# Nanobody mutations against a Collinsella immunity protein 35 domain-containing protein

The target was an immunity protein 35 domain-containing protein from Collinsella, possibly a single domain of it.

Target sequence: MLTLEEAIKPILEEEAVDGYGPVCAYEGKYHWFVGFGFDGKMAPGDTPYAIDKETGKIDFFPIPFFLRGESPSAIELEMEKAHEVKIQ

Starting nanobody (VHH), numbered sequentially along the chain: EVQLVESGGGLVQPGGSLRLSCAASGYTSNIYIMGWYRQAPGKGREFVAAIWRRGFTYYADSVKGRFTISRDNSKNTVYLQMNSLRAEDTAVYYCAAGEITEDGKNYWGQGTQVTVSS

A model of the two together, with the target as the first chain:
Amino acid sequence: MLTLEEAIKPILEEEAVDGYGPVCAYEGKYHWFVGFGFDGKMAPGDTPYAIDKETGKIDFFPIPFFLRGESPSAIELEMEKAHEVKIQ
Amino acid sequence: EVQLVESGGGLVQPGGSLRLSCAASGYTSNIYIMGWYRQAPGKGREFVAAIWRRGFTYYADSVKGRFTISRDNSKNTVYLQMNSLRAEDTAVYYCAAGEITEDGKNYWGQGTQVTVSS
């Protein structure tokens, strides 16, 4: 299982911009849910990364369900059960 | 059952700002996402913005950078701060909410008119 630090490292390496980093994080059963931003704030329109805890594979967080006309997705259900973790 | 009540619409000049509110009442414990749609005359309903209970947000490209959605969980209220308003933002704005359950329902407010005009 990847730690939070291990899971976000590839994203930070790809997005090597001053001040850009994790702002909030949640630990789900299968994923780390991590919001990124600048100066401790997520930029408007940013969605969280859903990072598989075993593989580090990044799943796109789904578009809000009322655009899809469907019941909540499995990843949305997982996020609602996830617990917040401290970044530091 | 959940009721959604919007407020804050009105007439504003181009470049101006408005703040919409949507208060949720009733059995809200299963509401995990709230958001805004809008509908201009003669057009279909268009997604504007959404916020999850956890505070994550999602925006339509047409409003990104100008609109900010936020939530006050203590009051079950969602806000839409609309800045740099343009004529094309003129529409009826509807609040929407979704339940987390497998057979979850969507709820809609009655709408509030936003008019951007000289």
């Amino acid at each position: 299982m990847l730690t939070l630090e291990e899971a976000i490292k590839p994203i930070l390496e790809e997005e090597a911009v001053d001040g850009y980093g994790p702002v909030c994080a949640y630990e789900g059963k299968y994923h780390w849910f991590v919001g990124f931003g600048f100066d401790g704030k997520m930029a408007p329109g940013d969605t969280p990364y859903a990072i598989d805890k075993e593989t580090g594979k990044i799943d796109f967080f789904p578009i809000p369900f009322f655009l899809r006309g469907e019941s909540p997705s499995a990843i949305e259900l997982e996020m609602e059960k996830a617990h917040e973790v401290k970044i530091q | 059952e959940v009721q959604l009540v919007e407020s804050g619409g009105g007439l504003v000049q181009p470049g101006g700002s408005l703040r919409l509110s949507c208060a949720a009442s009733g059995y809200t414990s299963n509401i995990y996402i709230m958001g805004w749609y809008r509908q201009a005359p003669g057009k279909g309903r268009e997604f504007v913005a959404a916020i999850w209970r956890r505070g994550f947000t999602y925006y339509a490209d047409s409003v990104k950078g100008r609109f900010t959605i936020s939530r006050d969980n203590s009051k079950n209220t969602v806000y839409l701060q609309m800045n740099s308003l343009r004529a094309e933002d003129t529409a009826v704005y509807y609040c929407a909410a979704g339940e987390i359950t497998e057979d979850g329902k969507n709820y809609w407010g009655q709408g509030t008119q936003v008019t951007v005009s000289s």

Every structure and binding outcome described here was computed, and none was measured.

## Design 1: E102R

Binder residue E102, in CDR3, made a backbone hydrogen bond to target S71. Given E102R, the binder was predicted to bind worse than the starting design, which remained the incumbent. The arginine could not be placed with confidence, so the contacts offered no explanation.

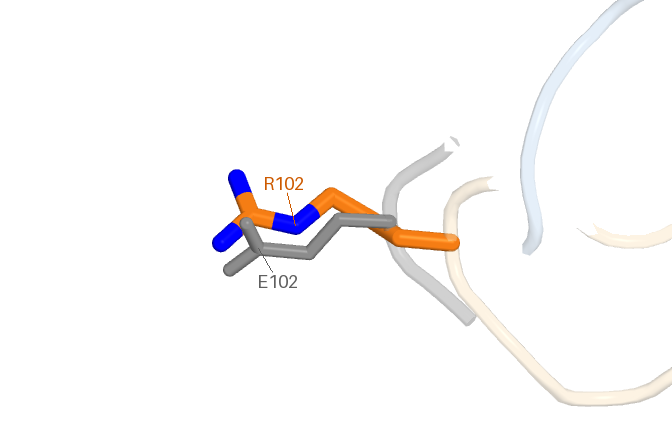
E102R, with no target residue near enough to draw; close-ups show the old side chain in gray, the new one in orange and target residues in blue. Here and below, any dashes link polar atoms that lie close in one sampled model; some don't hold up in repeat predictions, and the text doesn't count them.

## Design 2: Y58R

In CDR2, binder Y58 packed against target T47, I63 and P64. The Y58R binder was predicted to be a far stronger hit and became the incumbent.

R58 lay against target D46 and I63, formed a salt bridge with D46 and hydrogen-bonded to the backbone of F61. Nearby, binder W52 reached target E76 and binder F56 reached T47, while the framework lost contacts with target L67. The long, positive side chain probably suited this site because it could reach both an acid and a backbone carbonyl.

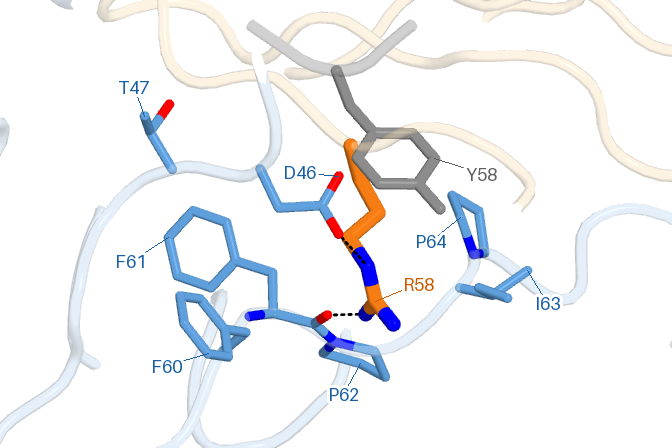
Y58R with target D46, T47, F61, I63 and P64.

## Design 3: E102K

In the incumbent, binder E102 only grazed target S71, P72 and L77. With E102K adopted, the target was expected to be held more weakly, and the mutation was dropped.

K102 made a backbone hydrogen bond to target S71. CDR2 contacts were also reshuffled, and binder T57 lost a backbone hydrogen bond with target T47. Both basic replacements at 102 had fared worse than glutamate, which suggested that positive charge was unwelcome there, although no direct contact showed why.

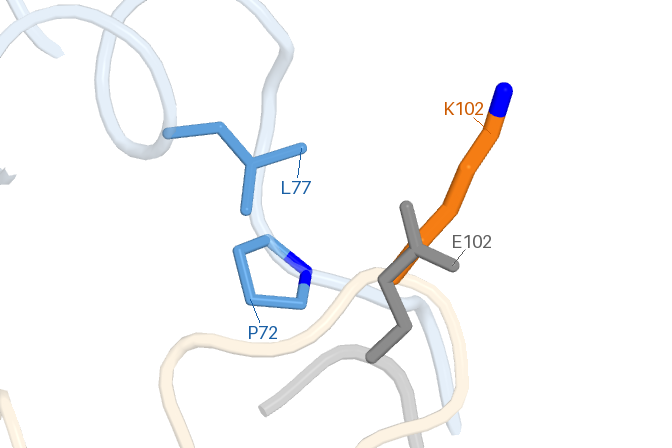
E102K with target P72 and L77.

## Design 4: I33A

Binder I33, in CDR1, rested on target P64 and F66. Relative to the incumbent, I33A gave a better predicted binder, and it was carried forward with Y58R.

Alanine still touched both residues. Around it, binder Y32 gained target F65, framework F47 gained L67 and W52 gained I63. In exchange, Y32 left target P72, and binder Y37 lost its packing on F66 and a hydrogen bond to the P64 backbone. The smaller side chain apparently let its neighbors settle more favorably against the hydrophobic target stretch from I63 to L67.

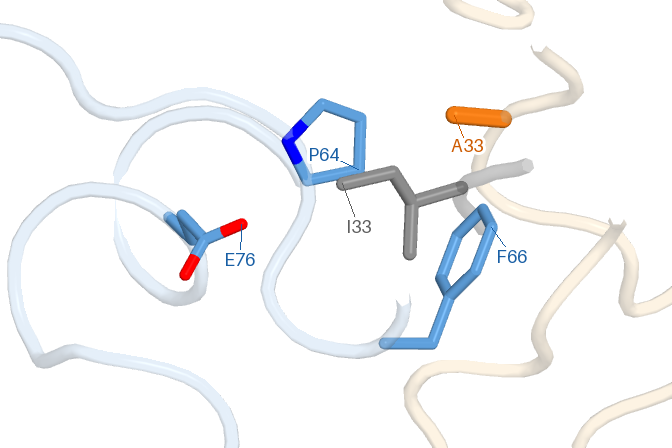
I33A with target P64, F66 and E76.

## Design 5: A33R

Binder A33 sat against target P64 and F66. A33R rendered the binder less potent in the prediction, so alanine was retained.

Arginine kept those contacts and added a salt bridge to target E76, but the pose shifted. The packing on target F65, L67 and I63 that had arrived with alanine disappeared, and the earlier Y32 and Y37 contacts returned. The salt bridge probably did not repay the cost of fitting a long side chain here.

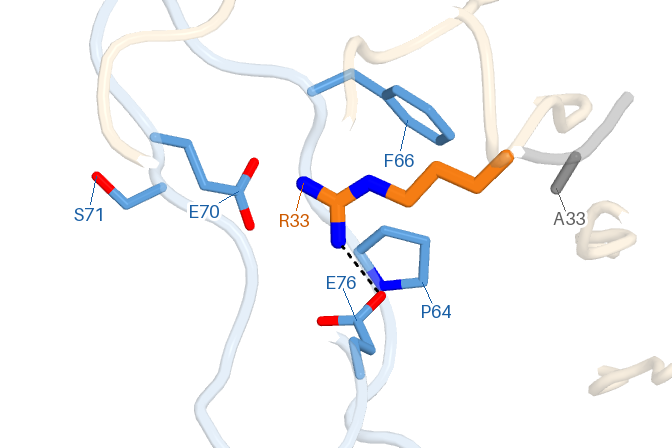
A33R with target P64, F66, E70, S71 and E76.

## Design 6: A33L

A33L placed an uncharged, branched side chain where binder A33 met target P64 and F66. Given this mutation, the binder was predicted to bind far worse, and the incumbent stood.

Leucine touched the same residues, but its neighbors rearranged as they had with arginine. Isoleucine, arginine and leucine had all trailed alanine, pointing to limited room at position 33. The contacts did not reveal why leucine was especially costly.

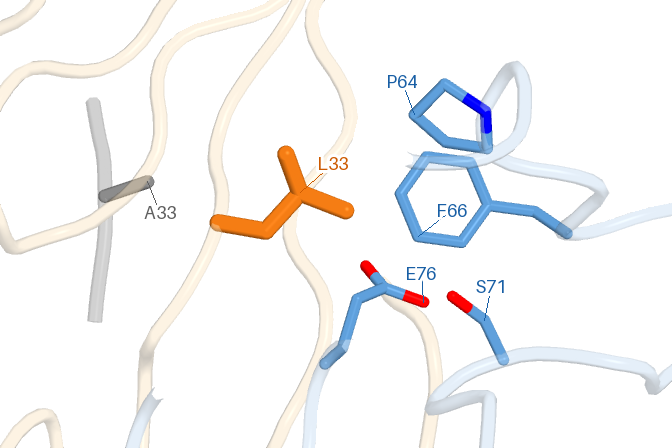
A33L with target P64, F66, S71 and E76.

## Design 7: R54N

Binder R54, in CDR2, packed on target Y26 and hydrogen-bonded to the backbones of M79, E80 and A82. The R54N binder was predicted to be a hit comparable to the incumbent and was not kept.

The shorter asparagine lost those hydrogen bonds and only brushed target Y26, M42 and M79. The bonds may have contributed little net benefit, since water can also satisfy exposed backbone groups.

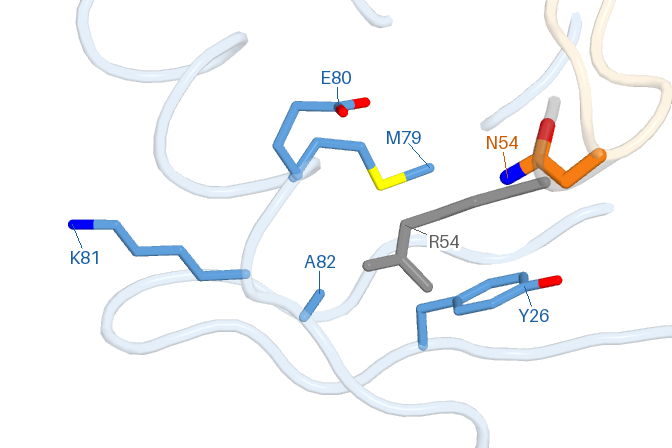
R54N with target Y26, M79, E80 and A82.

## Design 8: R53M

The neighboring binder residue, R53, formed a salt bridge with target E80. With R53M adopted, the target was expected to be held about equally tightly, and the incumbent was unchanged.

Methionine made no persistent contact with the target. The salt bridge therefore appeared dispensable, as solvent-exposed ion pairs often are.

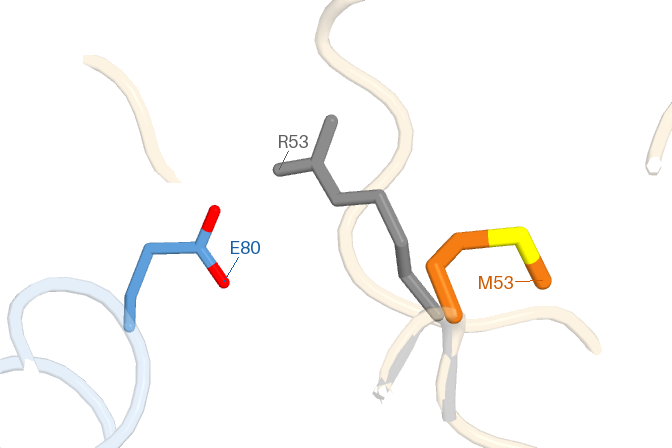
R53M with target E80.

## Design 9: R58H

In the incumbent, binder R58 packed on target T47 and hydrogen-bonded to the F61 backbone. Relative to that design, R58H gave a poorer predicted binder, and arginine stayed.

Histidine touched target T47 and I63 but made no bond to F61. Like the original tyrosine, it offered ring packing without arginine's reach or dependable charge. The D46 salt bridge was no longer evident in the incumbent, so the backbone hydrogen bond was the more consistent explanation for arginine's advantage.

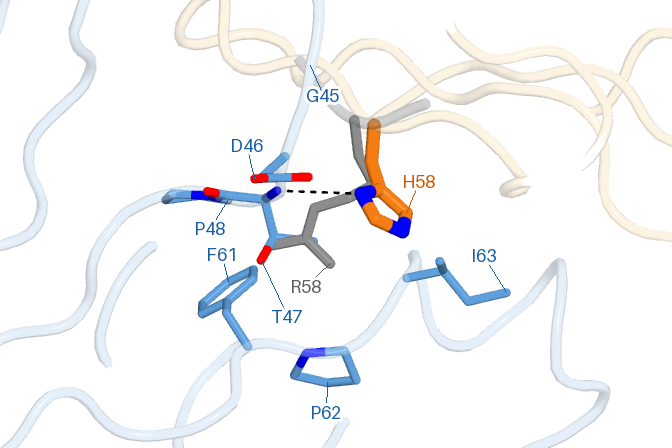
R58H with target D46, T47, F61 and I63.

## Design 10: F56H

Binder F56, in CDR2, nestled among target C24, Y26, G35, M42, T47, P48 and M79. F56H rendered the binder less potent in the prediction and was discarded.

Histidine retained only target M42 and P48. Its smaller, more polar ring probably filled this largely hydrophobic pocket less well and paid more to shed water.

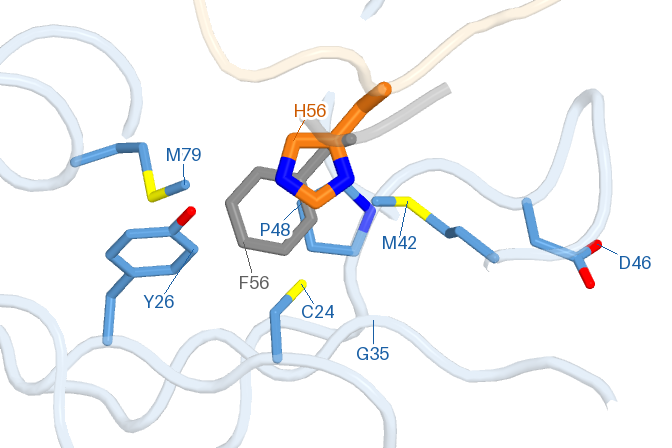
F56H with target C24, Y26, G35, M42, P48 and M79.

## Design 11: G98V

Binder G98, in CDR3, made only marginal contact with target F66. Given G98V, the binder was predicted to bind far worse, so glycine was kept.

Valine packed on F66, and binder Y59 and E102 gained backbone hydrogen bonds. However, binder A33 lost target F66, Y32 lost F65 and F47 lost L67. The added side chain seemed to displace existing packing, and it may also have restricted a loop conformation that glycine allowed.

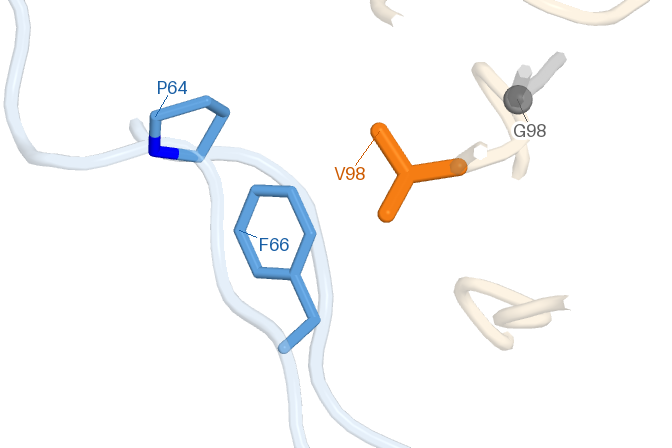
G98V with target P64 and F66.

## Design 12: Y32D

Binder Y32, in CDR1, packed on target P64, F65, E76 and E80 and hydrogen-bonded to E76. The Y32D binder was predicted to be a hit on a par with the incumbent, which it did not replace.

Aspartate touched only target E80, bringing like charges together. Binder I100 also lost target P72 and L77, while binder Y59 gained a backbone hydrogen bond to D46. These mostly unfavorable changes did not account for the neutral result.

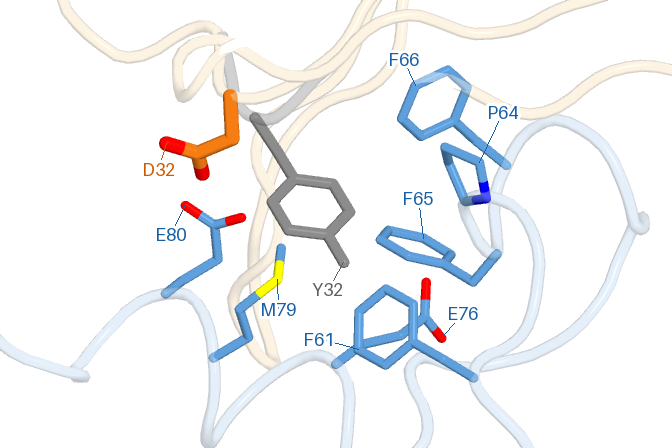
Y32D with target P64, F65, E76 and E80.

## Design 13: G98W

G98W introduced a large aromatic side chain where binder G98 skimmed target F66. With it adopted, the target was expected to be held far more weakly, and the incumbent remained.

Tryptophan packed on target P64 and F65. Binder Y32 gained target P72 and Y37 bonded to the P64 backbone, but Y32, A33 and F47 suffered the same losses as with valine. That two such different side chains caused the same disruption suggested there was little room for one at 98.

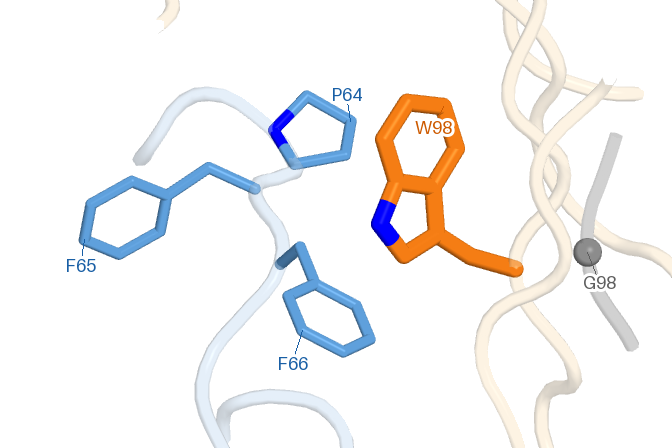
G98W with target P64, F65 and F66.

## Design 14: T57N

Binder T57, in CDR2, lightly touched target G45, D46 and T47. Relative to the incumbent, T57N gave an equivalent predicted binder and was not carried forward.

Asparagine added a hydrogen bond to the target G45 backbone. That bond probably did little more than replace one with water.

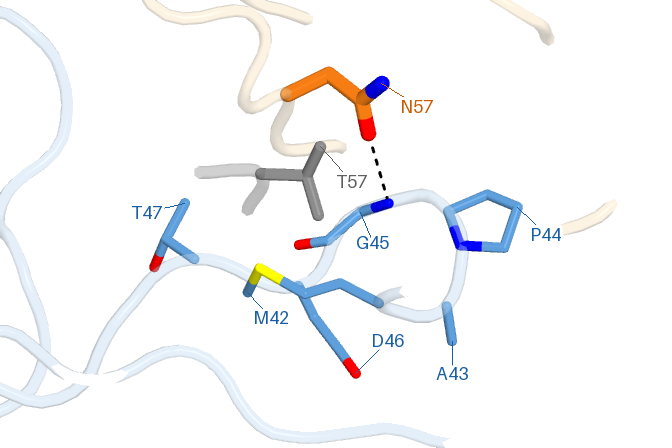
T57N with target G45, D46 and T47.

## Design 15: Y59I

Binder Y59, at the end of CDR2, leaned on target P44. Y59I rendered the binder neither more nor less potent in the prediction, and tyrosine stayed.

Isoleucine packed on target G45 instead, apparently trading one minor contact for another on the same loop.

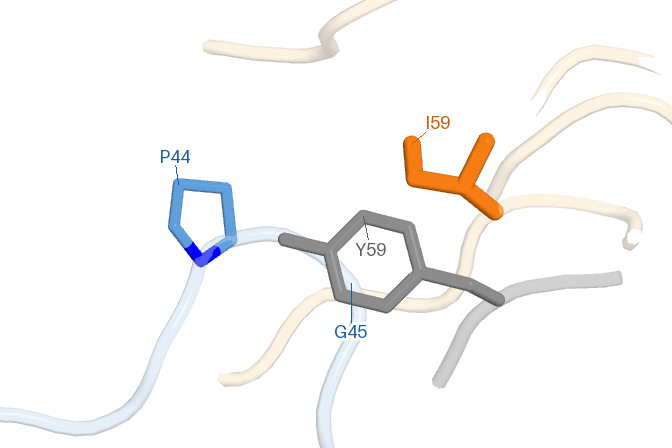
Y59I with target P44 and G45.

## Design 16: Y59L

Y59L substituted another aliphatic residue for the binder tyrosine that touched target P44. Given this mutation, the binder was predicted to bind no differently, and the incumbent was retained.

Leucine scarcely reached target G45. The similar results for tyrosine, isoleucine and leucine suggested that this side chain contributed little.

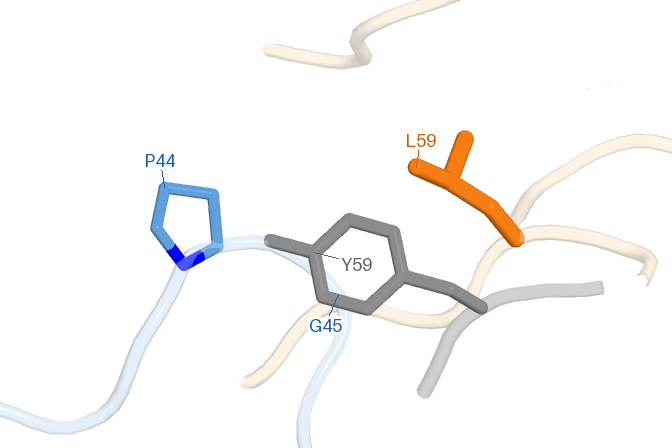
Y59L with target P44 and G45.

## Final design and target preferences

The best design combined Y58R and I33A. It was predicted to bind far better than the starting nanobody, with a confidently modelled interface.

Final sequence: EVQLVESGGGLVQPGGSLRLSCAASGYTSNIYAMGWYRQAPGKGREFVAAIWRRGFTRYADSVKGRFTISRDNSKNTVYLQMNSLRAEDTAVYYCAAGEITEDGKNYWGQGTQVTVSS

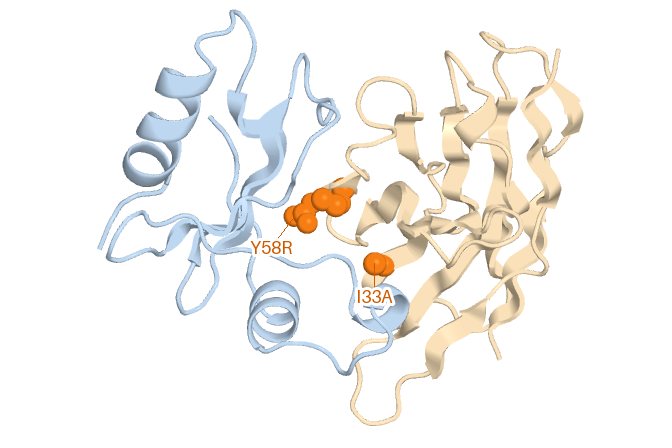
The final complex, with the target in pale blue, the binder in pale orange and the mutated side chains, A33 and R58, as orange spheres.

The predictions favored close packing against the hydrophobic target stretch from I63 to L67, with small binder residues facing P64 and F66: alanine at 33 and glycine at 98. Binder F47, W52 and I100 supplied surrounding packing, although they were never mutated. In CDR2, the predictions favored a hydrophobic aromatic ring at 56, for the pocket lined by target C24, Y26, M42, P48 and M79, and arginine at 58, able to reach the F61 backbone near acidic D46.

Binder positions 32, 53, 54, 57 and 59 tolerated the replacements tried, even where salt bridges or hydrogen bonds were lost. The predictions argued against added bulk at 33 or 98, histidine at 56 or 58, and positive charge at 102. A new contact was not enough to improve predicted binding when it came at the expense of the packing around target F65, F66 and L67.